Nanobody mutations against a stress-response A/B barrel domain protein

The target is a stress-response A/B barrel domain-containing protein, and the binder is a nanobody, a single antibody domain of 116 residues. Structures and binding effects alike are computed here, not measured. Residues are numbered sequentially along each chain.

Target sequence: MSGPIRHIVMWRLRGETPDERAAARSKVKTLFEGLRGRIDGLTHIEVGVDVSDVDYACDVVLFSEFTDHAALAAYATHPEHLRVREALGDLRIGRFQVDYPIKETGA

Starting binder sequence: EVQLVESGGGQVETGGSLRLSCQASGSIYSIALMAWFRQRPGKEREFVATIIMRSGATTYGSSVKGRFTISRDNAKSTVYLQMNSLKPEDTAVYYCYAMLQLSDSWGQGTQVTVSS

A model of the two together, with the target as the first chain:
């Protein structure tokens, strides 16, 4: 429970037109990747944007890593993270998530 | 949707104790975590304590660690903040917060005043 954790979240986003969907995807990417370097224990963060465009795809995926469970727990209510959530408003309309421990590679 | 109602605020002398309650209603099974924040006069809102609803795991802000305890009563859909060894610096409006899947919910706030 106290080793490195990978935090994966996929969202479906609000948008009626392709331009609105593209803007929403870009906004999520910009806001979350802006957390890089601002959250203790957040060791990796990136947002991927879907290119498949199948009707069951989410719009974006947050791929992030934390030093341990405590860091992930602190991230949940970190002021910078809450500012991102506030900025997103009601933009997110579906959410799927997996958190899992990262196995030590022994390097 | 989730509605949060805080109670238990009030005035207390330095060194005293208070217990805040936050009762959740509505879509309570969608709450991932609940937390307390506070806003001191003229300051930005700051994190106080959090509890993960499924696991019961807790995290505290450095200024309150060792003095405050967050706990839950799932049967009553309520979280508590036990505040001991209170200082004048703890004077603030205390807000209950719930993190949901797609949104956040905030309570109206309850005033805590610690007199010297």
């Amino acid at each position: 429970m106290s080793g490195p954790i990978r935090h994966i979240v996929m969202w479906r986003l609000r948008g009626e037109t392709p331009d609105e969907r593209a803007a929403a995807r870009s906004k999520v990417k910009t806001l979350f990747e802006g957390l890089r370097g601002r959250i203790d224990g957040l060791t990796h963060i990136e947002v991927g944007v879907d290119v498949s465009d199948v009707d069951y795809a989410c719009d974006v995926v947050l791929f992030s890593e934390f030093t341990d469970h405590a860091a992930l727990a602190a991230y949940a209510t970190h002021p910078e993270h809450l500012r991102v959530r506030e900025a997103l408003g009601d933009l997110r309309i579906g959410r799927f998530q997996v958190d899992y421990p990262i196995k030590e590679t022994g390097a | 949707e989730v509605q949060l109602v805080e109670s238990g605020g009030g005035q207390v002398e330095t060194g005293g104790s208070l217990r805040l309650s936050c009762q959740a209603s509505g879509s309570i099974y969608s709450i991932a975590l609940m937390a307390w924040f506070r806003q001191r006069p003229g300051k930005e809102r700051e994190f106080v304590a959090t509890i993960i609803m499924r696991s019961g795991a807790t995290t505290y802000g450095s200024s309150v660690k060792g003095r405050f305890t967050i706990s839950r009563d799932n049967a009553k859909s309520t979280v508590y903040l036990q505040m001991n060894s209170l200082k004048p610096e703890d004077t603030a409006v205390y807000y209950c917060y719930a993190m949901l899947q797609l949104s956040d919910s905030w309570g109206q706030g309850t005033q805590v005043t610690v007199s010297s």

In its modelled pose, the starting design sits on a target helix bearing A76, T77, L82 and R85, and on the nearby segment R92 to R95. Framework residues F37 and F47 pack on the helix, F37 against T77 and L82, F47 against T77. CDR3 supplies the rest: Y97 covers L82, M99 lies on A76 and R85, L102 covers R92, I93 and G94, and D104 forms a salt bridge with R85. The backbones of L100 and S103 hydrogen-bond to R85, and Q101 bonds to R95 through both backbone and side chain. In each step below, mutations are made to the parent, the best design so far, and are kept only if binding is predicted to improve.

1. Step 1 makes M99D/D104Q in CDR3. In the parent, M99 packs on A76 and R85, while D104 packs on R85 and pairs with its charge. M99D/D104Q on the target: probable impairment, by prediction, so the parent stays. D99 gains a salt bridge with R85, but Q104 only grazes R85 and E86, and the Q101 side chain loses its bond to R95. Likely the acid has merely moved, at the cost of methionine's greasy packing.

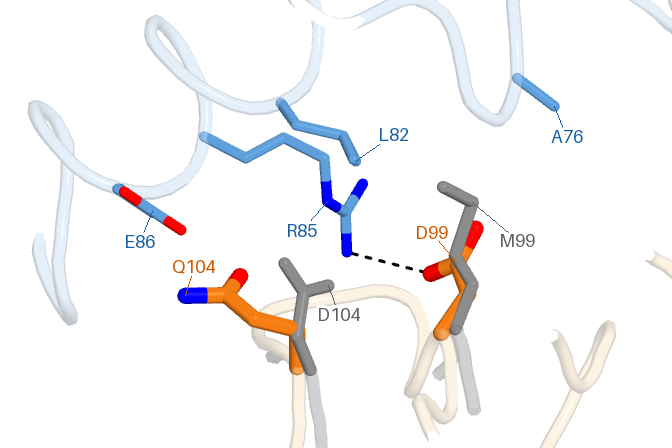
Close-up of M99D/D104Q with target residues A76, L82, R85 and E86; the old side chains are gray, the new ones orange and the target's residues blue. Throughout, dashed lines are the polar contacts of just the one model drawn; the text counts only contacts that most of the models share.

2. Step 2 makes Y97W/L102G/D104E, all in CDR3. Y97 packs on L82, L102 covers R92, I93 and G94, and D104 holds R85. The predicted binding call is much weakened relative to the running best, and the parent is unchanged. The model gives no dependable placement for the new residues, so contacts cannot explain the loss. Glycine, having no side chain, probably cannot replace leucine's cover.

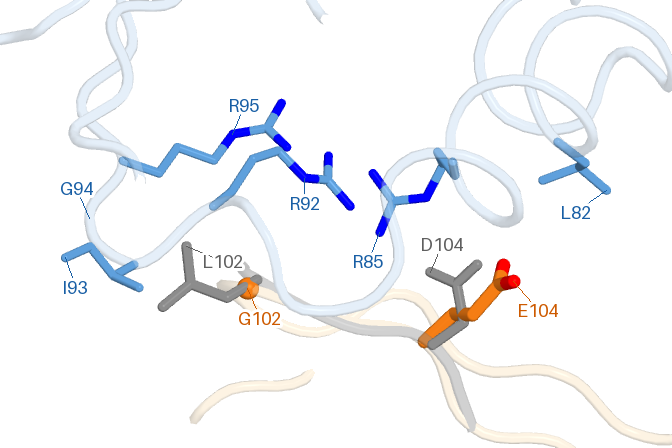
Close-up of L102G/D104E, the variant laid onto the earlier design's pose, with target residues L82, R85, R92, I93, G94 and R95.

3. Step 3 makes Y97K/S103H in CDR3. Y97 packs on L82, and the backbone of S103 hydrogen-bonds to R85. Once Y97K/S103H is introduced, the binder becomes a much weaker binder, by prediction; the parent stands. The new contacts are too uncertain to read. Lysine's positive charge probably suits neither greasy L82 nor nearby, like-charged R85.

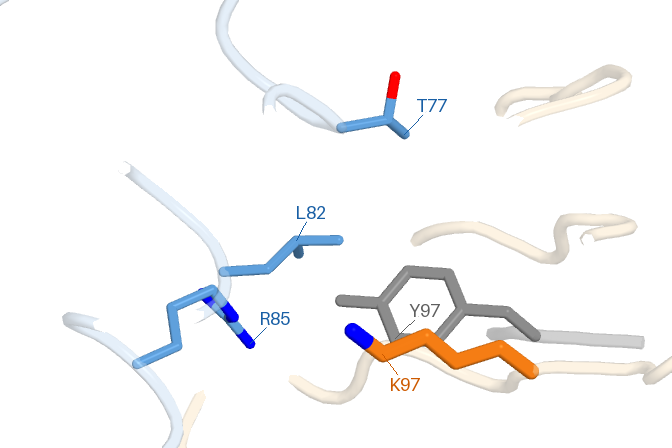
Close-up of Y97K with target residues T77, L82 and R85.

4. Step 4 makes T59F in CDR2 and Q101L/S103E in CDR3. T59 lightly touches A73, Q101 packs on R95 and hydrogen-bonds to it twice over, and the S103 backbone bonds to R85. What the T59F/Q101L/S103E variant is predicted to do to binding, relative to the running best, is reduce it, so the parent remains. F59 now packs on A73 and L101 still packs on R95, but the hydrogen bonds at 101 and 103 are gone, and E103 only brushes R85. Leucine's nonpolar side chain cannot replace glutamine's hydrogen bond, a probable part of the loss.

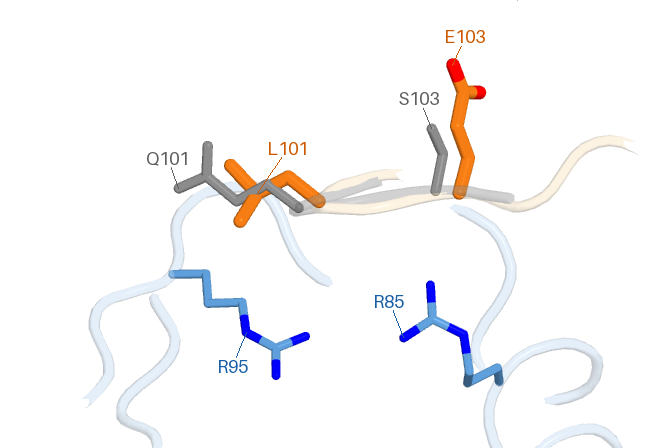
Close-up of Q101L/S103E with target residues R85 and R95.

5. Step 5 makes T50L in CDR2 and L102N in CDR3. T50 makes slight contact with T77, while L102 packs on R92, I93 and G94. It is T50L/L102N whose predicted consequences for binding are reported here: binding worsens, and the parent is retained. Neither new side chain is placed with confidence. Polar asparagine is probably a poor match for the greasy surface of I93.

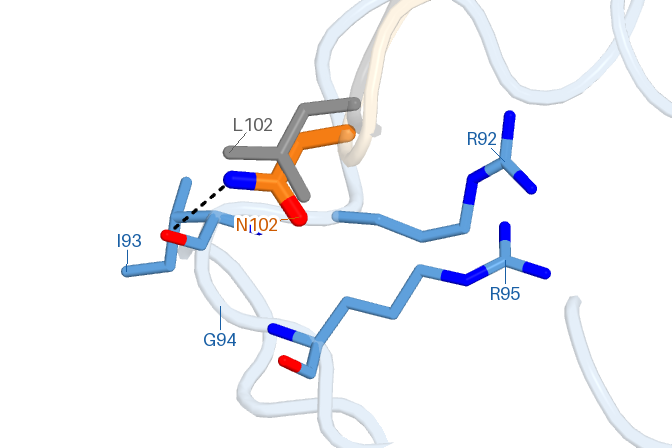
Close-up of L102N with target residues R92, I93, G94 and R95.

6. Step 6 makes L33S in CDR1 and M99S in CDR3. L33 sits lightly against A76 and T77; M99 packs on A76 and R85. Flag on L33S/M99S: possible affinity loss, predicted to be large, and the parent holds its place. The model cannot settle where the serines lie. Two small, polar side chains probably give up greasy contact with the helix.

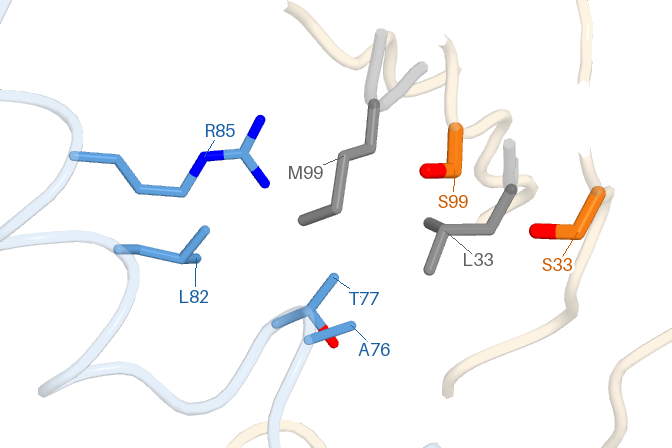
Close-up of L33S/M99S with target residues A76, T77, L82 and R85.

7. Step 7 makes I28T in CDR1 and Q101E/L102P in CDR3. I28 has no steady target contact, Q101 packs on and hydrogen-bonds to R95, and L102 covers R92, I93 and G94. I28T/Q101E/L102P on the target: probable improvement, by prediction, and this variant becomes the parent. E101 forms salt bridges with R92 and R95, packs on both and hydrogen-bonds to W11. P102 moves to D90, T28 still touches nothing steadily, and the S103 backbone bond is lost. The likeliest help is the acid between two arginines, though the mutations are not separated.

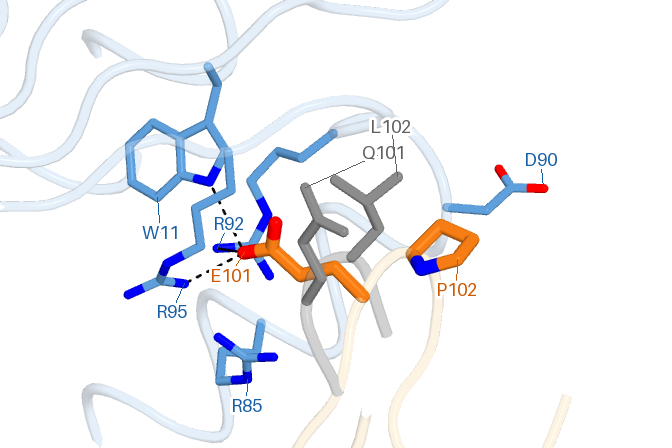
Close-up of Q101E/L102P, the old binder laid onto the new pose, with target residues W11, R85, D90, R92 and R95.

8. Step 8 makes Y29S in CDR1 and M99E/E101Q in CDR3. Y29 has no steady contact, M99 packs on R85, and E101 bridges R92 and R95 and bonds to W11. For Y29S/M99E/E101Q, the predicted binding call is much weakened relative to the running best; the parent does not change. No reliable pose emerges at the three positions. Neutral glutamine cannot form E101's salt bridges, which probably contributes.

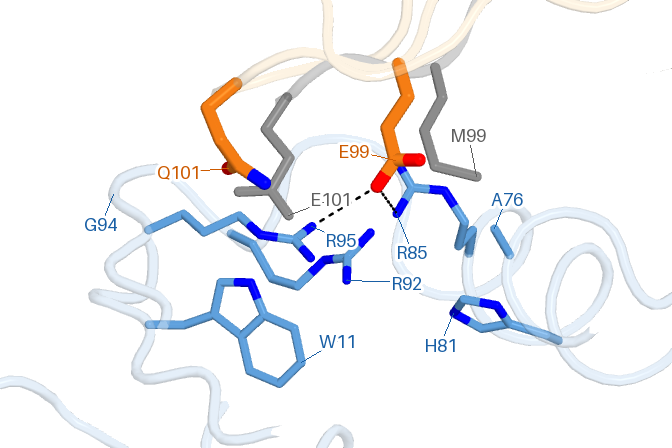
Close-up of M99E/E101Q with target residues W11, A76, H81, R85, R92, G94 and R95.

9. Step 9 makes P102A/D104R in CDR3. P102 packs on D90, and D104 forms a salt bridge with R85. Once P102A/D104R is introduced, the binder becomes a far weaker binder in the prediction, and the parent is kept. The new contacts remain unresolved. Arginine at 104 probably repels R85, since both are positively charged.

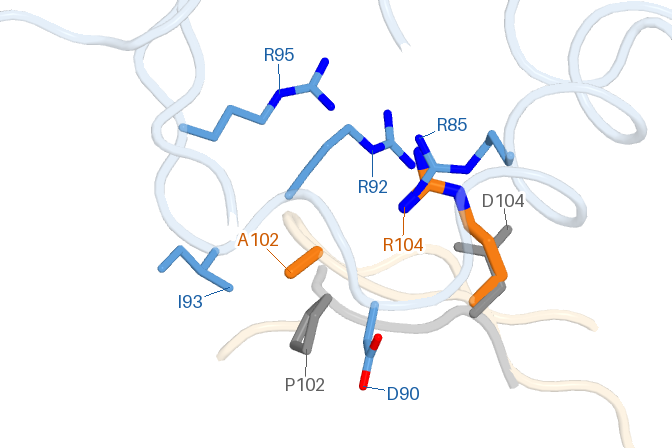
Close-up of P102A/D104R, the variant laid onto the earlier design's pose, with target residues R85, D90, R92, I93 and R95.

10. Step 10 makes E101D/S103Y in CDR3. E101 bridges R92 and R95 and bonds to W11; S103 has only light contact with G89 and D90. What the E101D/S103Y variant is predicted to do to binding, relative to the running best, is reduce it, and the parent carries on. Y103 packs on D90, but D101 retains just a faint touch on R95. Aspartate has the same charge on a shorter side chain, so it probably falls short of the arginines.

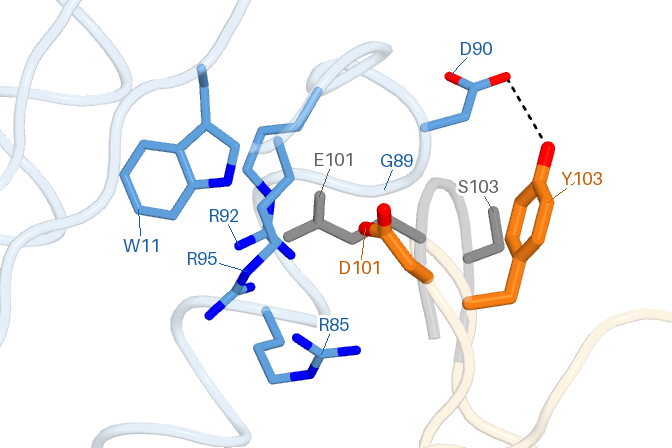
Close-up of E101D/S103Y with target residues W11, R85, G89, D90, R92 and R95.

11. Step 11 makes L33F in CDR1 and M99E/E101Q in CDR3. L33 lightly meets A76 and T77, M99 packs on R85, and E101 holds R92, R95 and W11. It is L33F/M99E/E101Q whose predicted consequences for binding are reported here: binding worsens greatly, leaving the parent in place. The pose is again too uncertain to show new contacts. Loss of the charge at 101 is a probable factor, although M99E and L33F are not ruled out.

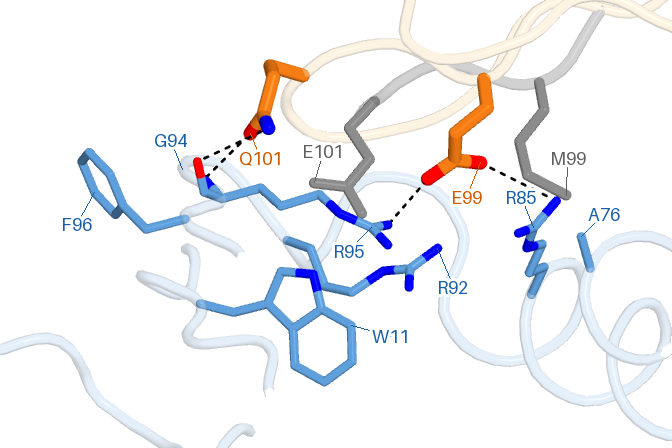
Close-up of M99E/E101Q with target residues W11, A76, R85, R92, G94, R95 and F96.

12. Step 12 makes L33R in CDR1 and P102I in CDR3. L33 touches A76 and T77 lightly, and P102 packs on D90. Flag on L33R/P102I: possible affinity loss, by prediction, and the parent survives. I102 packs on R92, I93 and G94 and adds a backbone hydrogen bond to R92, while W106 gains packing on L82. R33 barely reaches A76, and E101 loses its contacts with W11 and R92. The weakened charge pairing probably outweighs the added packing.

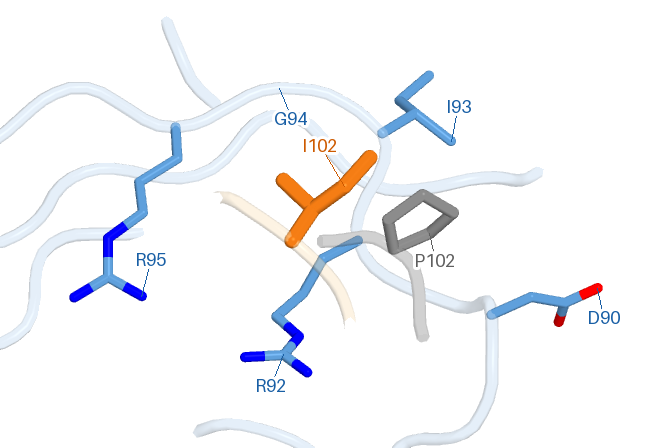
Close-up of P102I with target residues D90, R92, I93, G94 and R95.

13. Step 13 makes T50S in CDR2 and S103I in CDR3. T50 lightly touches T77, and S103 does the same with G89 and D90. T50S/S103I on the target: probable improvement, by prediction, so this variant is the new parent. Both new residues keep the same light contacts as the old ones. The contacts therefore do not explain the gain, nor show which mutation matters.

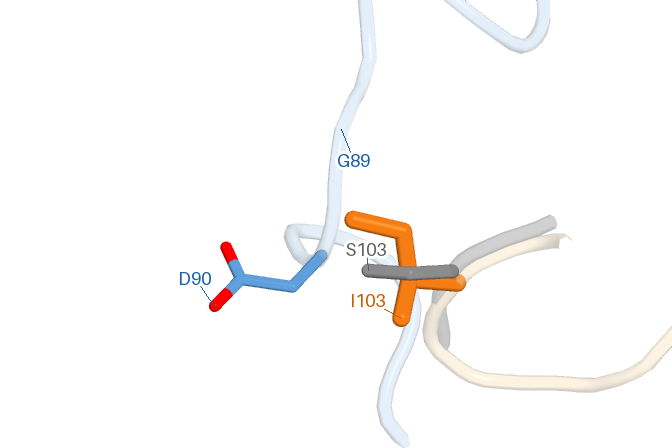
Close-up of S103I with target residues G89 and D90.

14. Step 14 makes S50Y in CDR2 and D104N in CDR3. S50 lightly touches T77, and D104 forms a salt bridge with R85. The predicted binding call for S50Y/D104N is weakened relative to the running best, and the parent stays. Y50 packs on A73, A76 and T77, and its side chain hydrogen-bonds to the backbone of A73. N104 keeps only a hydrogen bond to R85. Losing the negative charge opposite R85 probably costs more than tyrosine's contacts return.

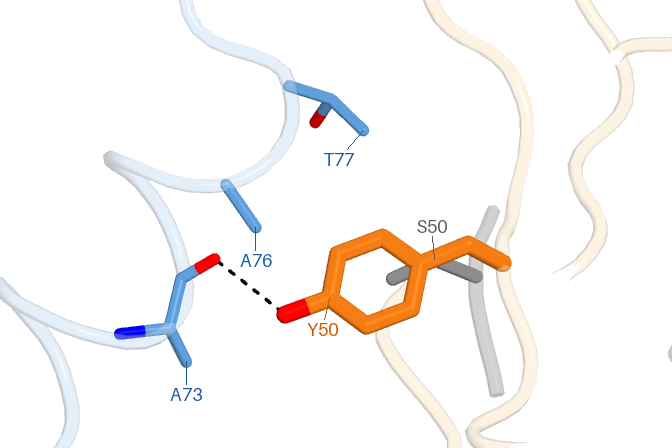
Close-up of S50Y with target residues A73, A76 and T77.

15. Step 15 makes L33Q in CDR1, S50N in CDR2 and E101W in CDR3. L33 and S50 make light helix contacts, while E101 now forms salt bridges with R85, R92 and R95. Once L33Q/S50N/E101W is introduced, the binder becomes a much weaker binder, by prediction, and the parent is not replaced. None of the three new residues has a trustworthy position. Tryptophan carries no charge to pair with the arginines, a probable cause.

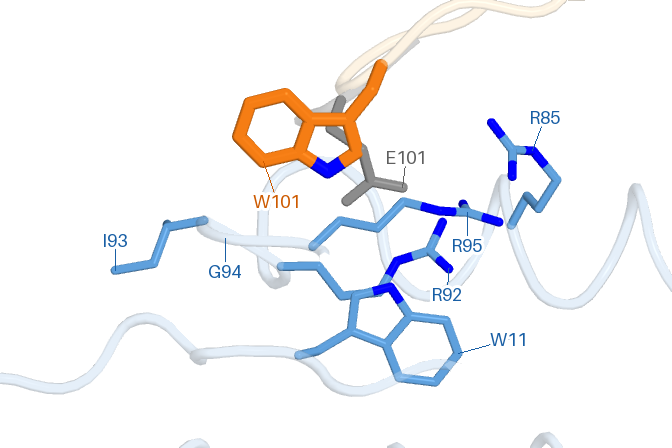
Close-up of E101W with target residues W11, R85, R92, I93, G94 and R95.

16. Step 16 makes E101L/D104Y in CDR3. E101 bridges R85, R92 and R95, and D104 bridges R85. What the E101L/D104Y variant is predicted to do to binding, relative to the running best, is reduce it sharply; the parent continues. The new side chains cannot be placed with confidence. Both acids facing the arginines are removed at once, which probably explains much of the drop.

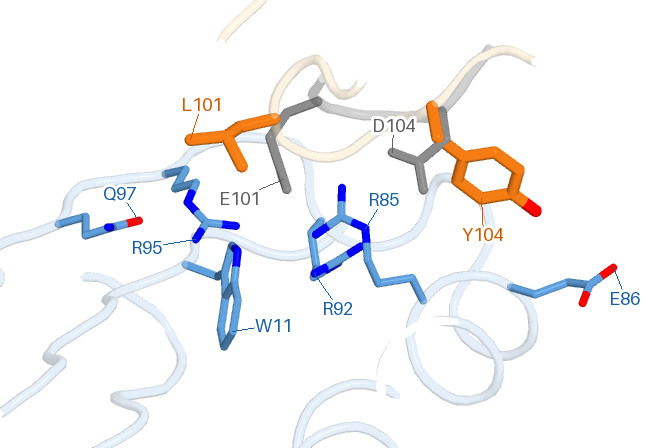
Close-up of E101L/D104Y, the variant laid onto the earlier design's pose, with target residues W11, R85, E86, R92, R95 and Q97.

17. Step 17 makes M99E/E101W in CDR3. M99 packs on R85, and E101 bridges R85, R92 and R95. It is M99E/E101W whose predicted consequences for binding are reported here: binding worsens by a wide margin, and the parent is kept. E99 forms salt bridges with R85 and R95, W101 packs on R92 and R95, and Y97 packs on L82. An acid at 99 probably does not make up for the one lost at 101.

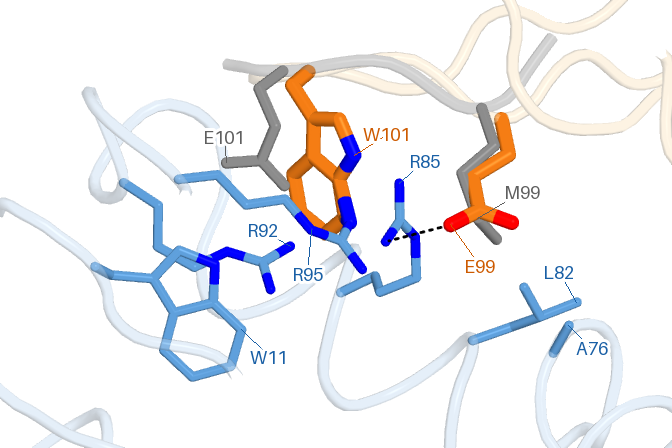
Close-up of M99E/E101W with target residues W11, A76, L82, R85, R92 and R95.

18. Step 18 makes A32G in CDR1 and Y97W in CDR3. A32 has no steady target contact, and Y97 only lightly touches L82 and R85. Flag on A32G/Y97W: possible affinity gain, by prediction, and the variant becomes the parent. W97 packs on T77 and L82, and M99 regains packing on A76; G32 still has no steady contact. Tryptophan's larger aromatic surface probably suits this greasy patch, though A32G is not tested apart from it.

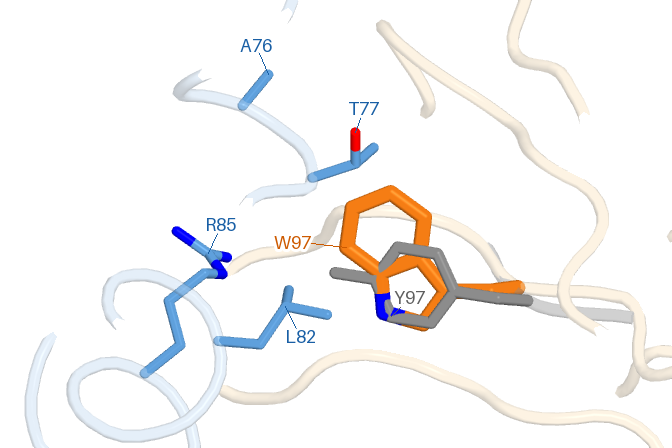
Close-up of Y97W with target residues A76, T77, L82 and R85.

The step 18 variant is the overall best, with predicted binding far better than that of the starting design and a confidently modelled interface. It carries I28T, A32G, T50S, Y97W, Q101E, L102P and S103I. Whether it binds in reality is unknown.

Final binder sequence: EVQLVESGGGQVETGGSLRLSCQASGSTYSIGLMAWFRQRPGKEREFVASIIMRSGATTYGSSVKGRFTISRDNAKSTVYLQMNSLKPEDTAVYYCWAMLEPIDSWGQGTQVTVSS

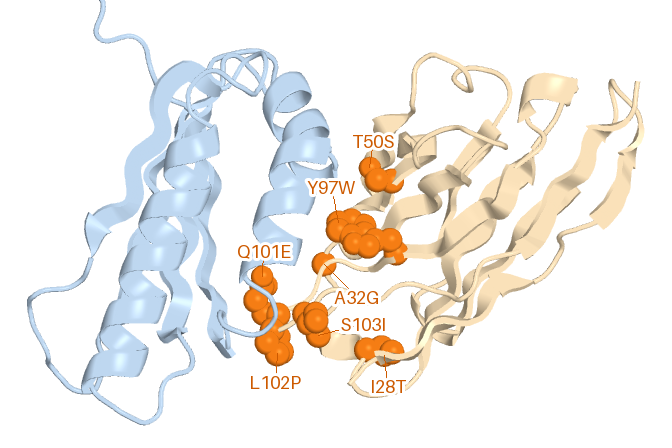
The whole final complex, target pale blue and binder pale orange, with the side chains that differ from the start as orange spheres.

What this target wants from a binder

The predictions favor a greasy, aromatic surface over the helix and negative charge facing the arginines. Every step combines mutations, so these lessons describe patterns, not isolated effects.

At 97, they favor a large aromatic against T77 and L82. Tryptophan appears in the final design but also in the failed step 2, so it does not guarantee a gain; lysine fares badly. At 99, methionine is best kept for its packing on A76 and R85: aspartate, serine and glutamate appear only in weaker variants, even where the acids gain salt bridges.

At 101, glutamate is favored for pairing with R85, R92 and R95. Variants replacing it with glutamine, aspartate, leucine or tryptophan all lose, so both charge and reach seem to matter. At 104, aspartate opposite R85 is best kept; glutamine, glutamate, asparagine, arginine and tyrosine all occur in losing combinations.

At 102, proline is the favored choice, while glycine, asparagine, alanine and isoleucine accompany losses. Serine at 50 and isoleucine at 103 arrive together with a gain that contacts leave unexplained. The framework pair F37 and F47, never altered, also supports the helix contact. Above all, the predictions advise against giving up the acids that face the arginines in exchange for extra packing elsewhere.